# Substitutions in a minibinder against a VCBS repeat-containing protein

The target is a VCBS repeat-containing protein from Flavobacteriaceae.

Target sequence: MSCKQKTSESELKTNEPKEIVSEENIIVCKEQSQNGIEFKTCLKEYDFFQLKSLDGKELYRNDNNPYEFVFTDFNEDGFLDIELHFITNVPDVNEILIFNSESNTFLEIENFSNFPSSVKIKNTNYYYSYHRSGCADSNWDSDLYFLESTKAVRIGNISGIGCEGEYETGIFISKVIGDNKELVKKVKREPEYYADKWDFIKNYWTKNYKLYE

Starting binder sequence: EERDYLEILNNLPKTQQNKVLRYVHEKLKEEGIDVNDEKGLDKLIKEVLEKNLKIRGYDKTPVITDEFIESLKK

Backbone model:
């Protein structure tokens, strides 16, 4: 039924700008090298990220509107990985392309957007995440996980429940095996925990991650 | 009663969610506020959706167009 209508003015991304309003979201490509391998990173802010070989072959593309990328050694293996940054209503939602030095390729961690605000526990192979999960930010979750190649394997969860309802308020700490959560510890919600939840999360996982192995 | 603006945002088509979030991100940057600040995100998301609902009617779902976003920049 609906006809395809082309009545809008075209926004020309390749044309030279006029004085009124210029196109700001250009594609920026840069040549990069690591481990004897050359490649290009291309970003169009808030549109796409593309990884290409120097001869133009597309190696990876993300169309979910990344606004930035950085190189970081995420898993501390001595090689730089690519971290894509996105805007969502949840802070610090990212994707990670892990550099595999044996194949000289970048491989995306599966469903890494499920682990916002990830922090590596120093000198370990464990990480924890944080995200708000409802009730005007009074509910939140933190997951403990490790990386198995390109798969994040969740093994622990801390869940903060801050609003009275069908569920009791408190902090609930669970061991995770697959999709199953088994409650290990419950801490009463005290007013001060809300101001200090990030310190609680950091301290708990740093001290106790081995219990979840 | 009180609106859950994050839920309202999450129920919009993804292209409209991105229009709101990009505007909010750029506004936070303009104000020198961390783009990952939860309170800043919440405040601005509420403001954008509230303005849209004020125009469309509070009994309706927001519709976020490029024209609406541009109107916020004035």
């Amino acid at each position: 039924m609906s006809c395809k209508q082309k009545t809008s003015e075209s926004e020309l991304k390749t044309n030279e700008p006029k004085e009124i309003v210029s196109e700001e979201n250009i594609i920026v490509c840069k040549e990069q090298s690591q481990n004897g391998i050359e490649f290009k990173t291309c970003l169009k802010e808030y549109d796409f990220f593309q990884l290409k070989s120097l001869d133009g072959k597309e190696l990876y593309r993300n169309d979910n509107n990344p606004y930035e990328f950085v190189f970081t050694d995420f898993n501390e293996d001595g090689f730089l990985d690519i971290e894509l940054h996105f805007i969502t209503n949840v802070p610090d939602v990212n994707e990670i392309l892990i550099f595999n030095s044996e194949s000289n390729t970048f491989l995306e961690i599966e469903n890494f957007s499920n682990f916002p605000s990830s922090v590596k526990i120093k000198n370990t192979n464990y990480y924890y995440s944080y995200h708000r999960s409802g009730c005007a930010d009074s509910n939140w979750d933190s997951d403990l996980y490790f990386l198995e190649s390109t798969k994040a394997v969740r093994i622990g969860n801390i869940s903060g429940i801050g609003c009275e309802g069908e569920y009791e308020t408190g902090i609930f700490i669970s061991k995770v095996i697959g999709d199953n959560k088994e409650l290990v510890k419950k801490v009463k919600r005290e007013p001060e925990y809300y101001a200090d939840k990030w310190d609680f999360i950091k301290n708990y996982w740093t001290k106790n991650y081995k219990l979840y192995e | 009663e009180e609106r859950d603006y994050l839920e309202i945002l999450n129920n919009l088509p993804k292209t409209q969610q991105n229009k709101v979030l990009r505007y909010v991100h750029e506004k936070l940057k303009e104000e020198g506020i961390d783009v990952n600040d939860e309170k800043g995100l919440d405040k601005l998301i509420k403001e954008v959706l509230e303005k849209n609902l004020k125009i469309r009617g509070y009994d309706k779902t927001p519709v976020i167009t490029d024209e609406f976003i541009e109107s916020l920049k004035k």

All structures and binding effects described here are predicted by computation, and none has been measured in a laboratory.

1. The predicted effect of the binder substitutions L9→P and L41→I is detrimental, so the starting design remains the reference. In that design, L9 in helix 1 grazes target N89, and L41 in helix 3 rests against target P91. The mutant cannot be placed confidently on the target. Proline may disturb the first helix, and the branched isoleucine may fit P91 less well, but their contributions cannot be separated.

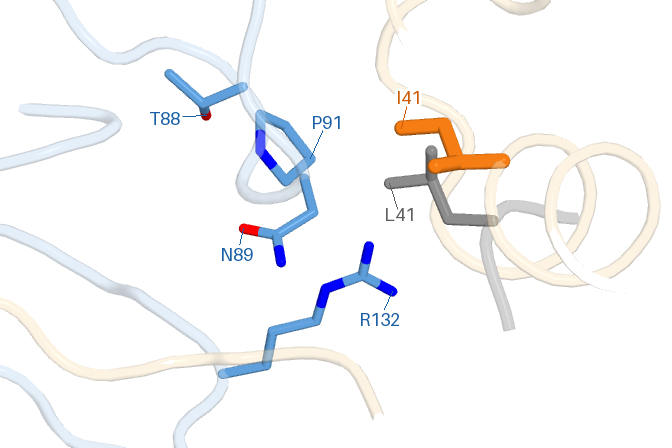
Binder L41→I near target T88, N89, P91 and R132, with the old side chain in gray, the new one in orange and the target residues in blue. These views use one predicted model apiece and draw its polar contacts as dashes; the description keeps to bonds found in a majority of the models.

2. The binder is altered by K14→M and L21→R, and its predicted grip is greatly loosened. Both positions lie in helix 2, where K14 has no lasting contact and L21 sits against target I87 and T88. No reliable binding mode emerges. The likelier cause is the arginine, which brings a charge to a spot where leucine meets nonpolar atoms.

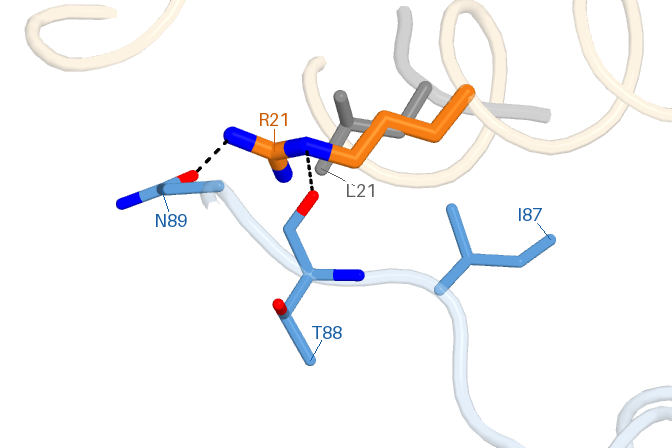
Binder L21→R beside target I87, T88 and N89.

3. The N18→R, H25→M form of the binder is predicted to grip the target far less tightly. In helix 2 of the reference, N18 hydrogen-bonds to target N65, while H25 hydrogen-bonds to target Y46 and nestles among Y46, Y67 and I87. The mutant's placement is uncertain. Methionine lacks histidine's polar ring, and arginine may be too long to stand in for asparagine.

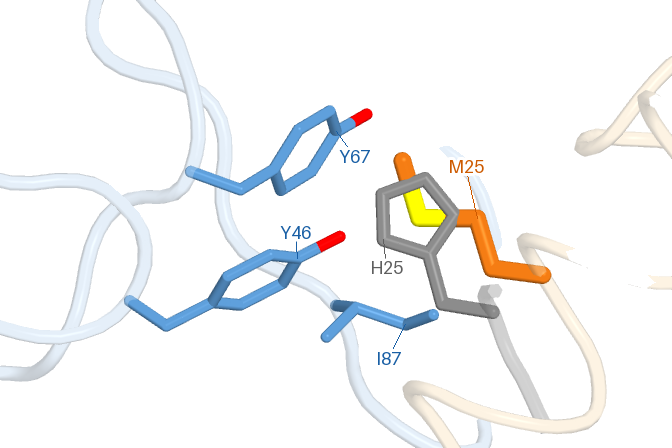
Binder H25→M with target Y46, Y67 and I87.

4. Modelling V35→N with L41→F places the mutant far below the reference. Binder V35, in a loop, only brushes target Y67, and L41 lies against target P91. With no dependable model of the new complex, we can only suspect that a rigid phenyl ring fits poorly at position 41 or that asparagine changes the loop's shape.

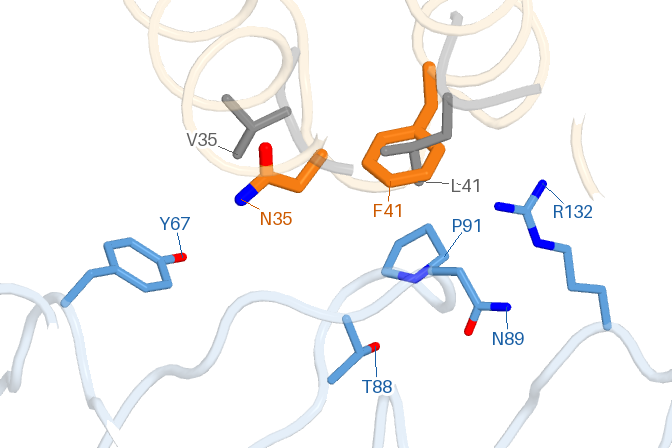
Binder L41→F and V35→N with target Y67, T88, N89, P91 and R132.

5. The L9→E, R22→F mutant is built from the reference and is predicted to be much the weaker binder. It puts a charge where L9 skims target N89, and an aromatic ring where R22, in helix 2, leans on target Y46. The prediction settles on no convincing arrangement, and the old contacts do not explain a loss this large.

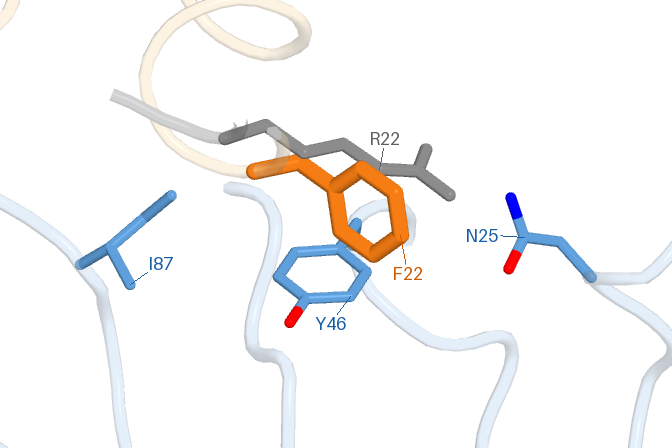
Binder R22→F, overlaid on the reference pose, with target N25, Y46 and I87.

6. With N10→T and L21→A, the binder is expected to grip far worse. In the reference, N10 in helix 1 hydrogen-bonds to target N89, and L21 covers target I87 and T88. Both replacements are shorter, so threonine may fall short of its partner and alanine may leave a gap. This is inference, since the mutant's position on the target is unresolved.

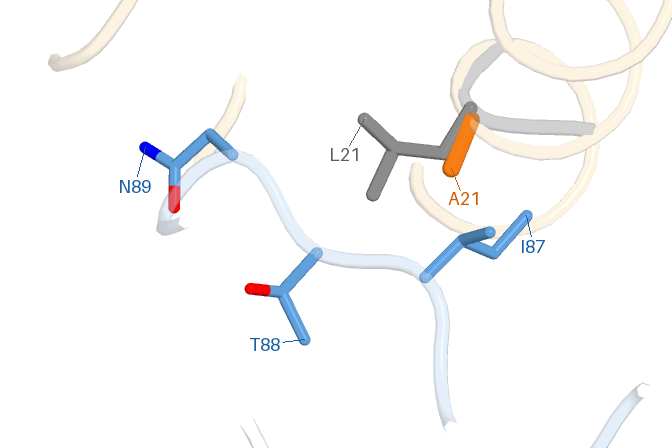
Binder L21→A, overlaid on the reference pose, with target I87, T88 and N89.

7. The computed effect of N36→Y and D42→Y on binding is strongly detrimental. Binder loop residue N36 touches target P91 and D92 and hydrogen-bonds to the D92 backbone, while D42 in helix 3 forms a salt bridge with target R132. No trustworthy complex is obtained. Tyrosine cannot supply that salt bridge, and its bulk may be unwelcome at either site.

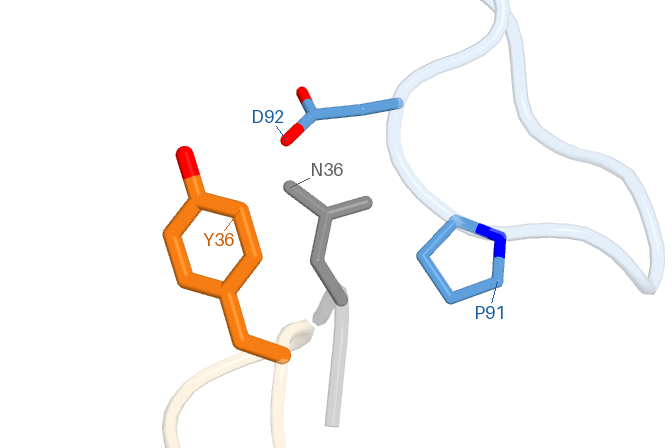
Binder N36→Y, overlaid on the reference pose, with target P91 and D92.

8. The binder is altered by E1→M and N10→D, and its predicted grip stays about as it was. The binder's first residue makes no persistent contact as either glutamate or methionine. Aspartate is nearly the same shape as asparagine and keeps the hydrogen bond to target N89, which fits the neutral result. The starting design remains the reference.

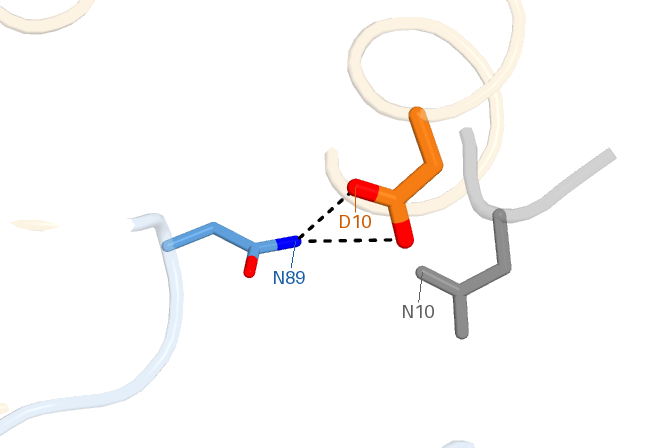
Binder N10→D beside target N89.

9. The L21→E, H25→N form is predicted to hold the target far less tightly. These residues sit one turn apart on helix 2 and, in the reference, together cover target Y46, Y67, I87 and T88. The mutant has no well-defined binding mode. A carboxylate and a small amide are probably poor partners for this largely aromatic and aliphatic surface.

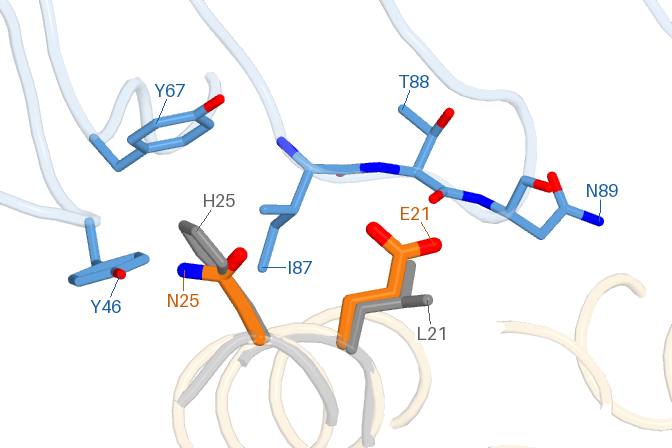
Binder L21→E and H25→N, overlaid on the reference pose, with target Y46, Y67, I87, T88 and N89.

10. Modelling R22→F with L41→R places the mutant far above the reference, and it becomes the new reference. F22 keeps the contact with target Y46 and extends to N65 and I87. R41 still lies along target P91 and adds a hydrogen bond to the T88 backbone, despite the nearby positive charge of target R132. Binder E26 also gains packing and a hydrogen bond with target Y46, though it approaches the like-charged E45.

Arginine plausibly suits position 41 because its aliphatic stem replaces leucine while its tip reaches a backbone carbonyl. Neither substitution is tested alone, but R22→F also appears in mutant 5, which suggests that L9→E is the problem there or that F22 depends on R41.

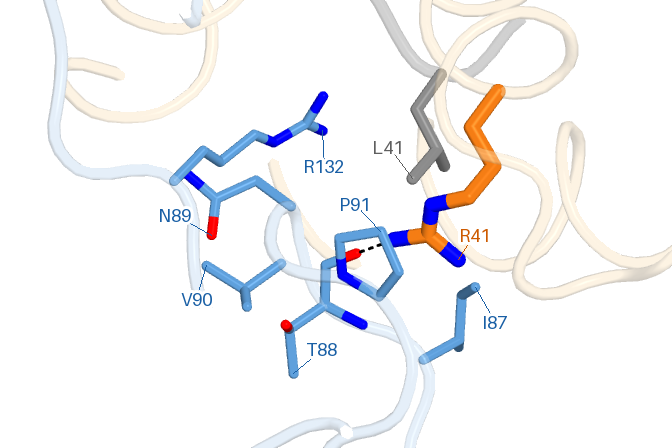
Binder L41→R with target I87, T88, N89, V90, P91 and R132.

11. The L6→D, N11→D mutant is built from the new reference and is predicted to be neither appreciably stronger nor weaker. In helix 1, position 6 trades packing against target R132 for a salt bridge with it, while position 11 has no stable contact either way. The ion pair may only repay the lost packing and the cost of shedding water. Neither substitution is kept.

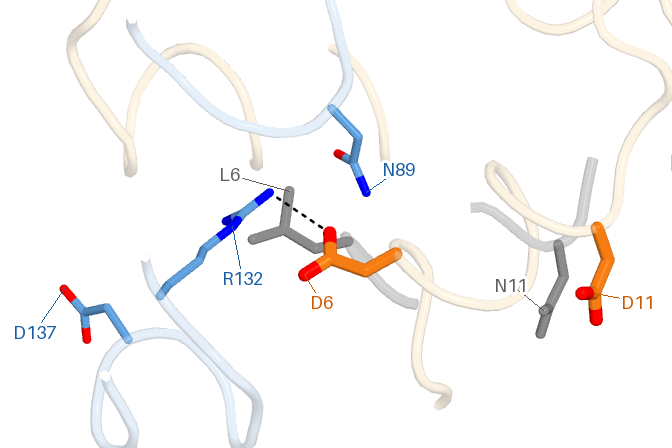
Binder L6→D and N11→D with target N89, R132 and D137.

12. With N10→D and V24→I, the binder is predicted to grip better, and both substitutions join the reference. D10 retains the hydrogen bond to target N89 and now also presses against it. Binder L6 and L9 close in on N89 too, with L6 adding a backbone hydrogen bond. Position 24, in helix 2, has no regular target contact before or after. Since N10→D brings no evident gain in mutant 8, isoleucine may help by adjusting the binder's own packing, or aspartate may pay off only alongside F22 and R41.

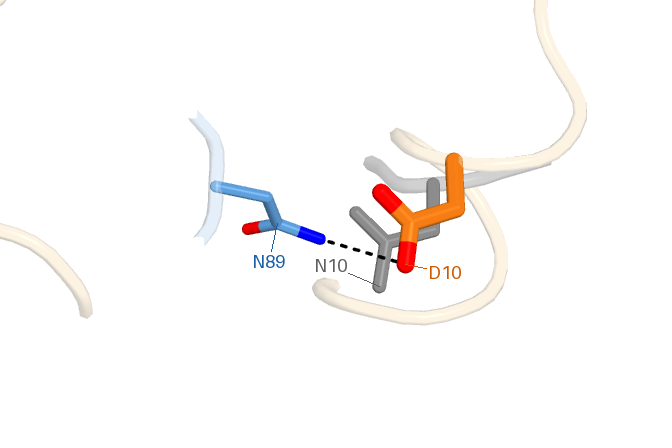
Binder N10→D with target N89.

13. The predicted effect of E26→L and E38→D is strongly detrimental. In helix 2, L26 merely grazes target Y46, giving up glutamate's hydrogen bond and packing. In helix 3, the shorter D38 loses the hydrogen bond to target Y130 and the contact with R132, and only brushes P91 and W198. The salt bridge from binder K29 to target E45 also goes, as does L6's packing against target N89. Moving acidic groups away from target E45 and D137 evidently does not compensate, nor does a new hydrogen bond from R41 to the target N89 backbone.

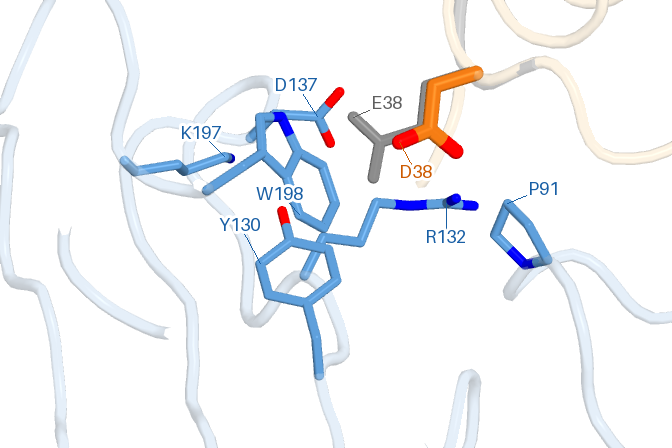
Binder E38→D with target P91, Y130, R132, D137, K197 and W198.

14. The binder is altered by L21→F and H25→F, and its modelled grip is greatly loosened. F21 reaches target N89 as well as I87 and T88, but F25 keeps only Y67 and I87, losing Y46 and its hydrogen bond. Binder N18 and F22 both let go of target N65, and L6 no longer lies snugly against target N89. The larger rings may prop the helices away from their partners.

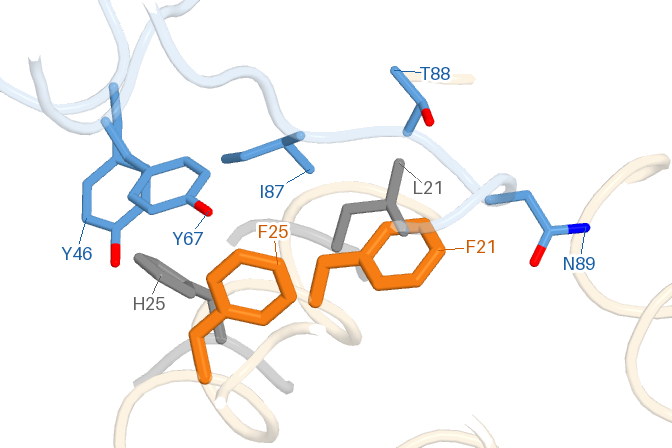
Binder H25→F and L21→F with target Y46, Y67, I87, T88 and N89.

15. The D10→Y, H25→L form is expected to grip far less tightly. In the reference, D10 hydrogen-bonds to target N89 and H25 to target Y46. The mutant cannot be positioned reliably. Leucine's side chain cannot make histidine's hydrogen bond, and tyrosine may crowd the close fit of helix 1 around N89.

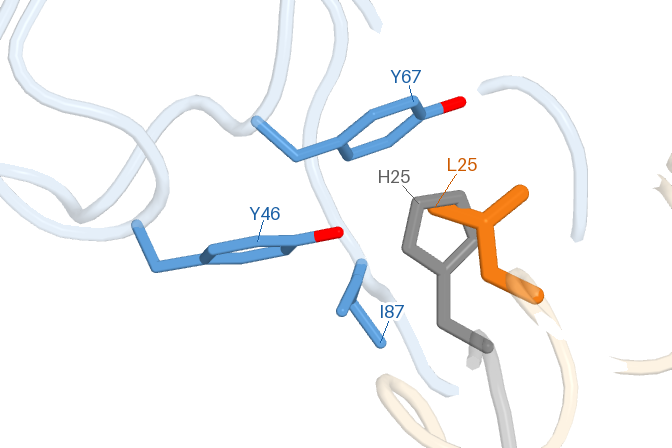
Binder H25→L with target Y46, Y67 and I87.

16. Modelling H25→I with N36→H places the mutant far below the reference. It replaces both the ring lodged among target Y46, Y67 and I87 and the loop amide that bonds to the target D92 backbone. No credible binding mode results. Losing H25 is a plausible cause, though the larger side chain at position 36 may contribute.

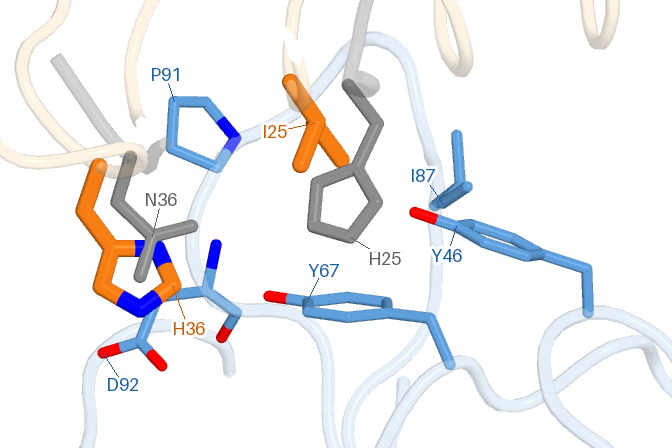
Binder H25→I and N36→H with target Y46, Y67, I87, P91 and D92.

The best design is mutant 12, which carries N10→D, R22→F, V24→I and L41→R. Its interface is modelled with confidence, and it is predicted to bind far better than the starting design.

Final binder sequence: EERDYLEILDNLPKTQQNKVLFYIHEKLKEEGIDVNDEKGRDKLIKEVLEKNLKIRGYDKTPVITDEFIESLKK

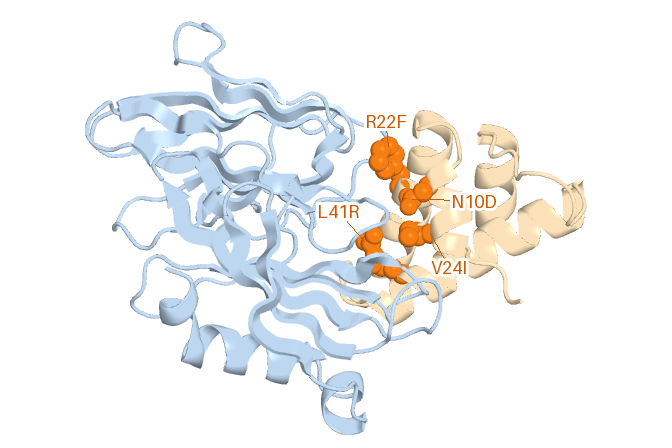
The whole final complex, with the target in pale blue, the binder in pale orange and the side chains that differ from the start as orange spheres.

The predictions favor a binder whose second helix fits closely over target Y46, Y67, I87 and T88, with a medium-sized aliphatic side chain at 21, an aromatic ring at 22 and a hydrogen-bonding histidine at 25. Polar contacts border this patch: binder N18 with target N65, E26 with Y46, and K29 with E45. In helix 1, the favored arrangement gathers L6, L9 and a short polar residue at 10 around target N89, although position 6 also tolerates aspartate. I24 accompanies this closer fit without a steady contact of its own.

Further along, the preferred design keeps N36 on the target D92 backbone and uses arginine at 41 to span target P91 and the T88 backbone. A full-length glutamate at 38 reaches target Y130, and an acid at 42 pairs with target R132.

The predictions argue against replacing L21 or H25, since every mutant that does so fares far worse. They also disfavor proline or glutamate at 9, rings at 36, and removing an acid's hydrogen bond merely to relieve a nearby like charge. Because the substitutions all come in pairs, these preferences for individual positions remain inferences.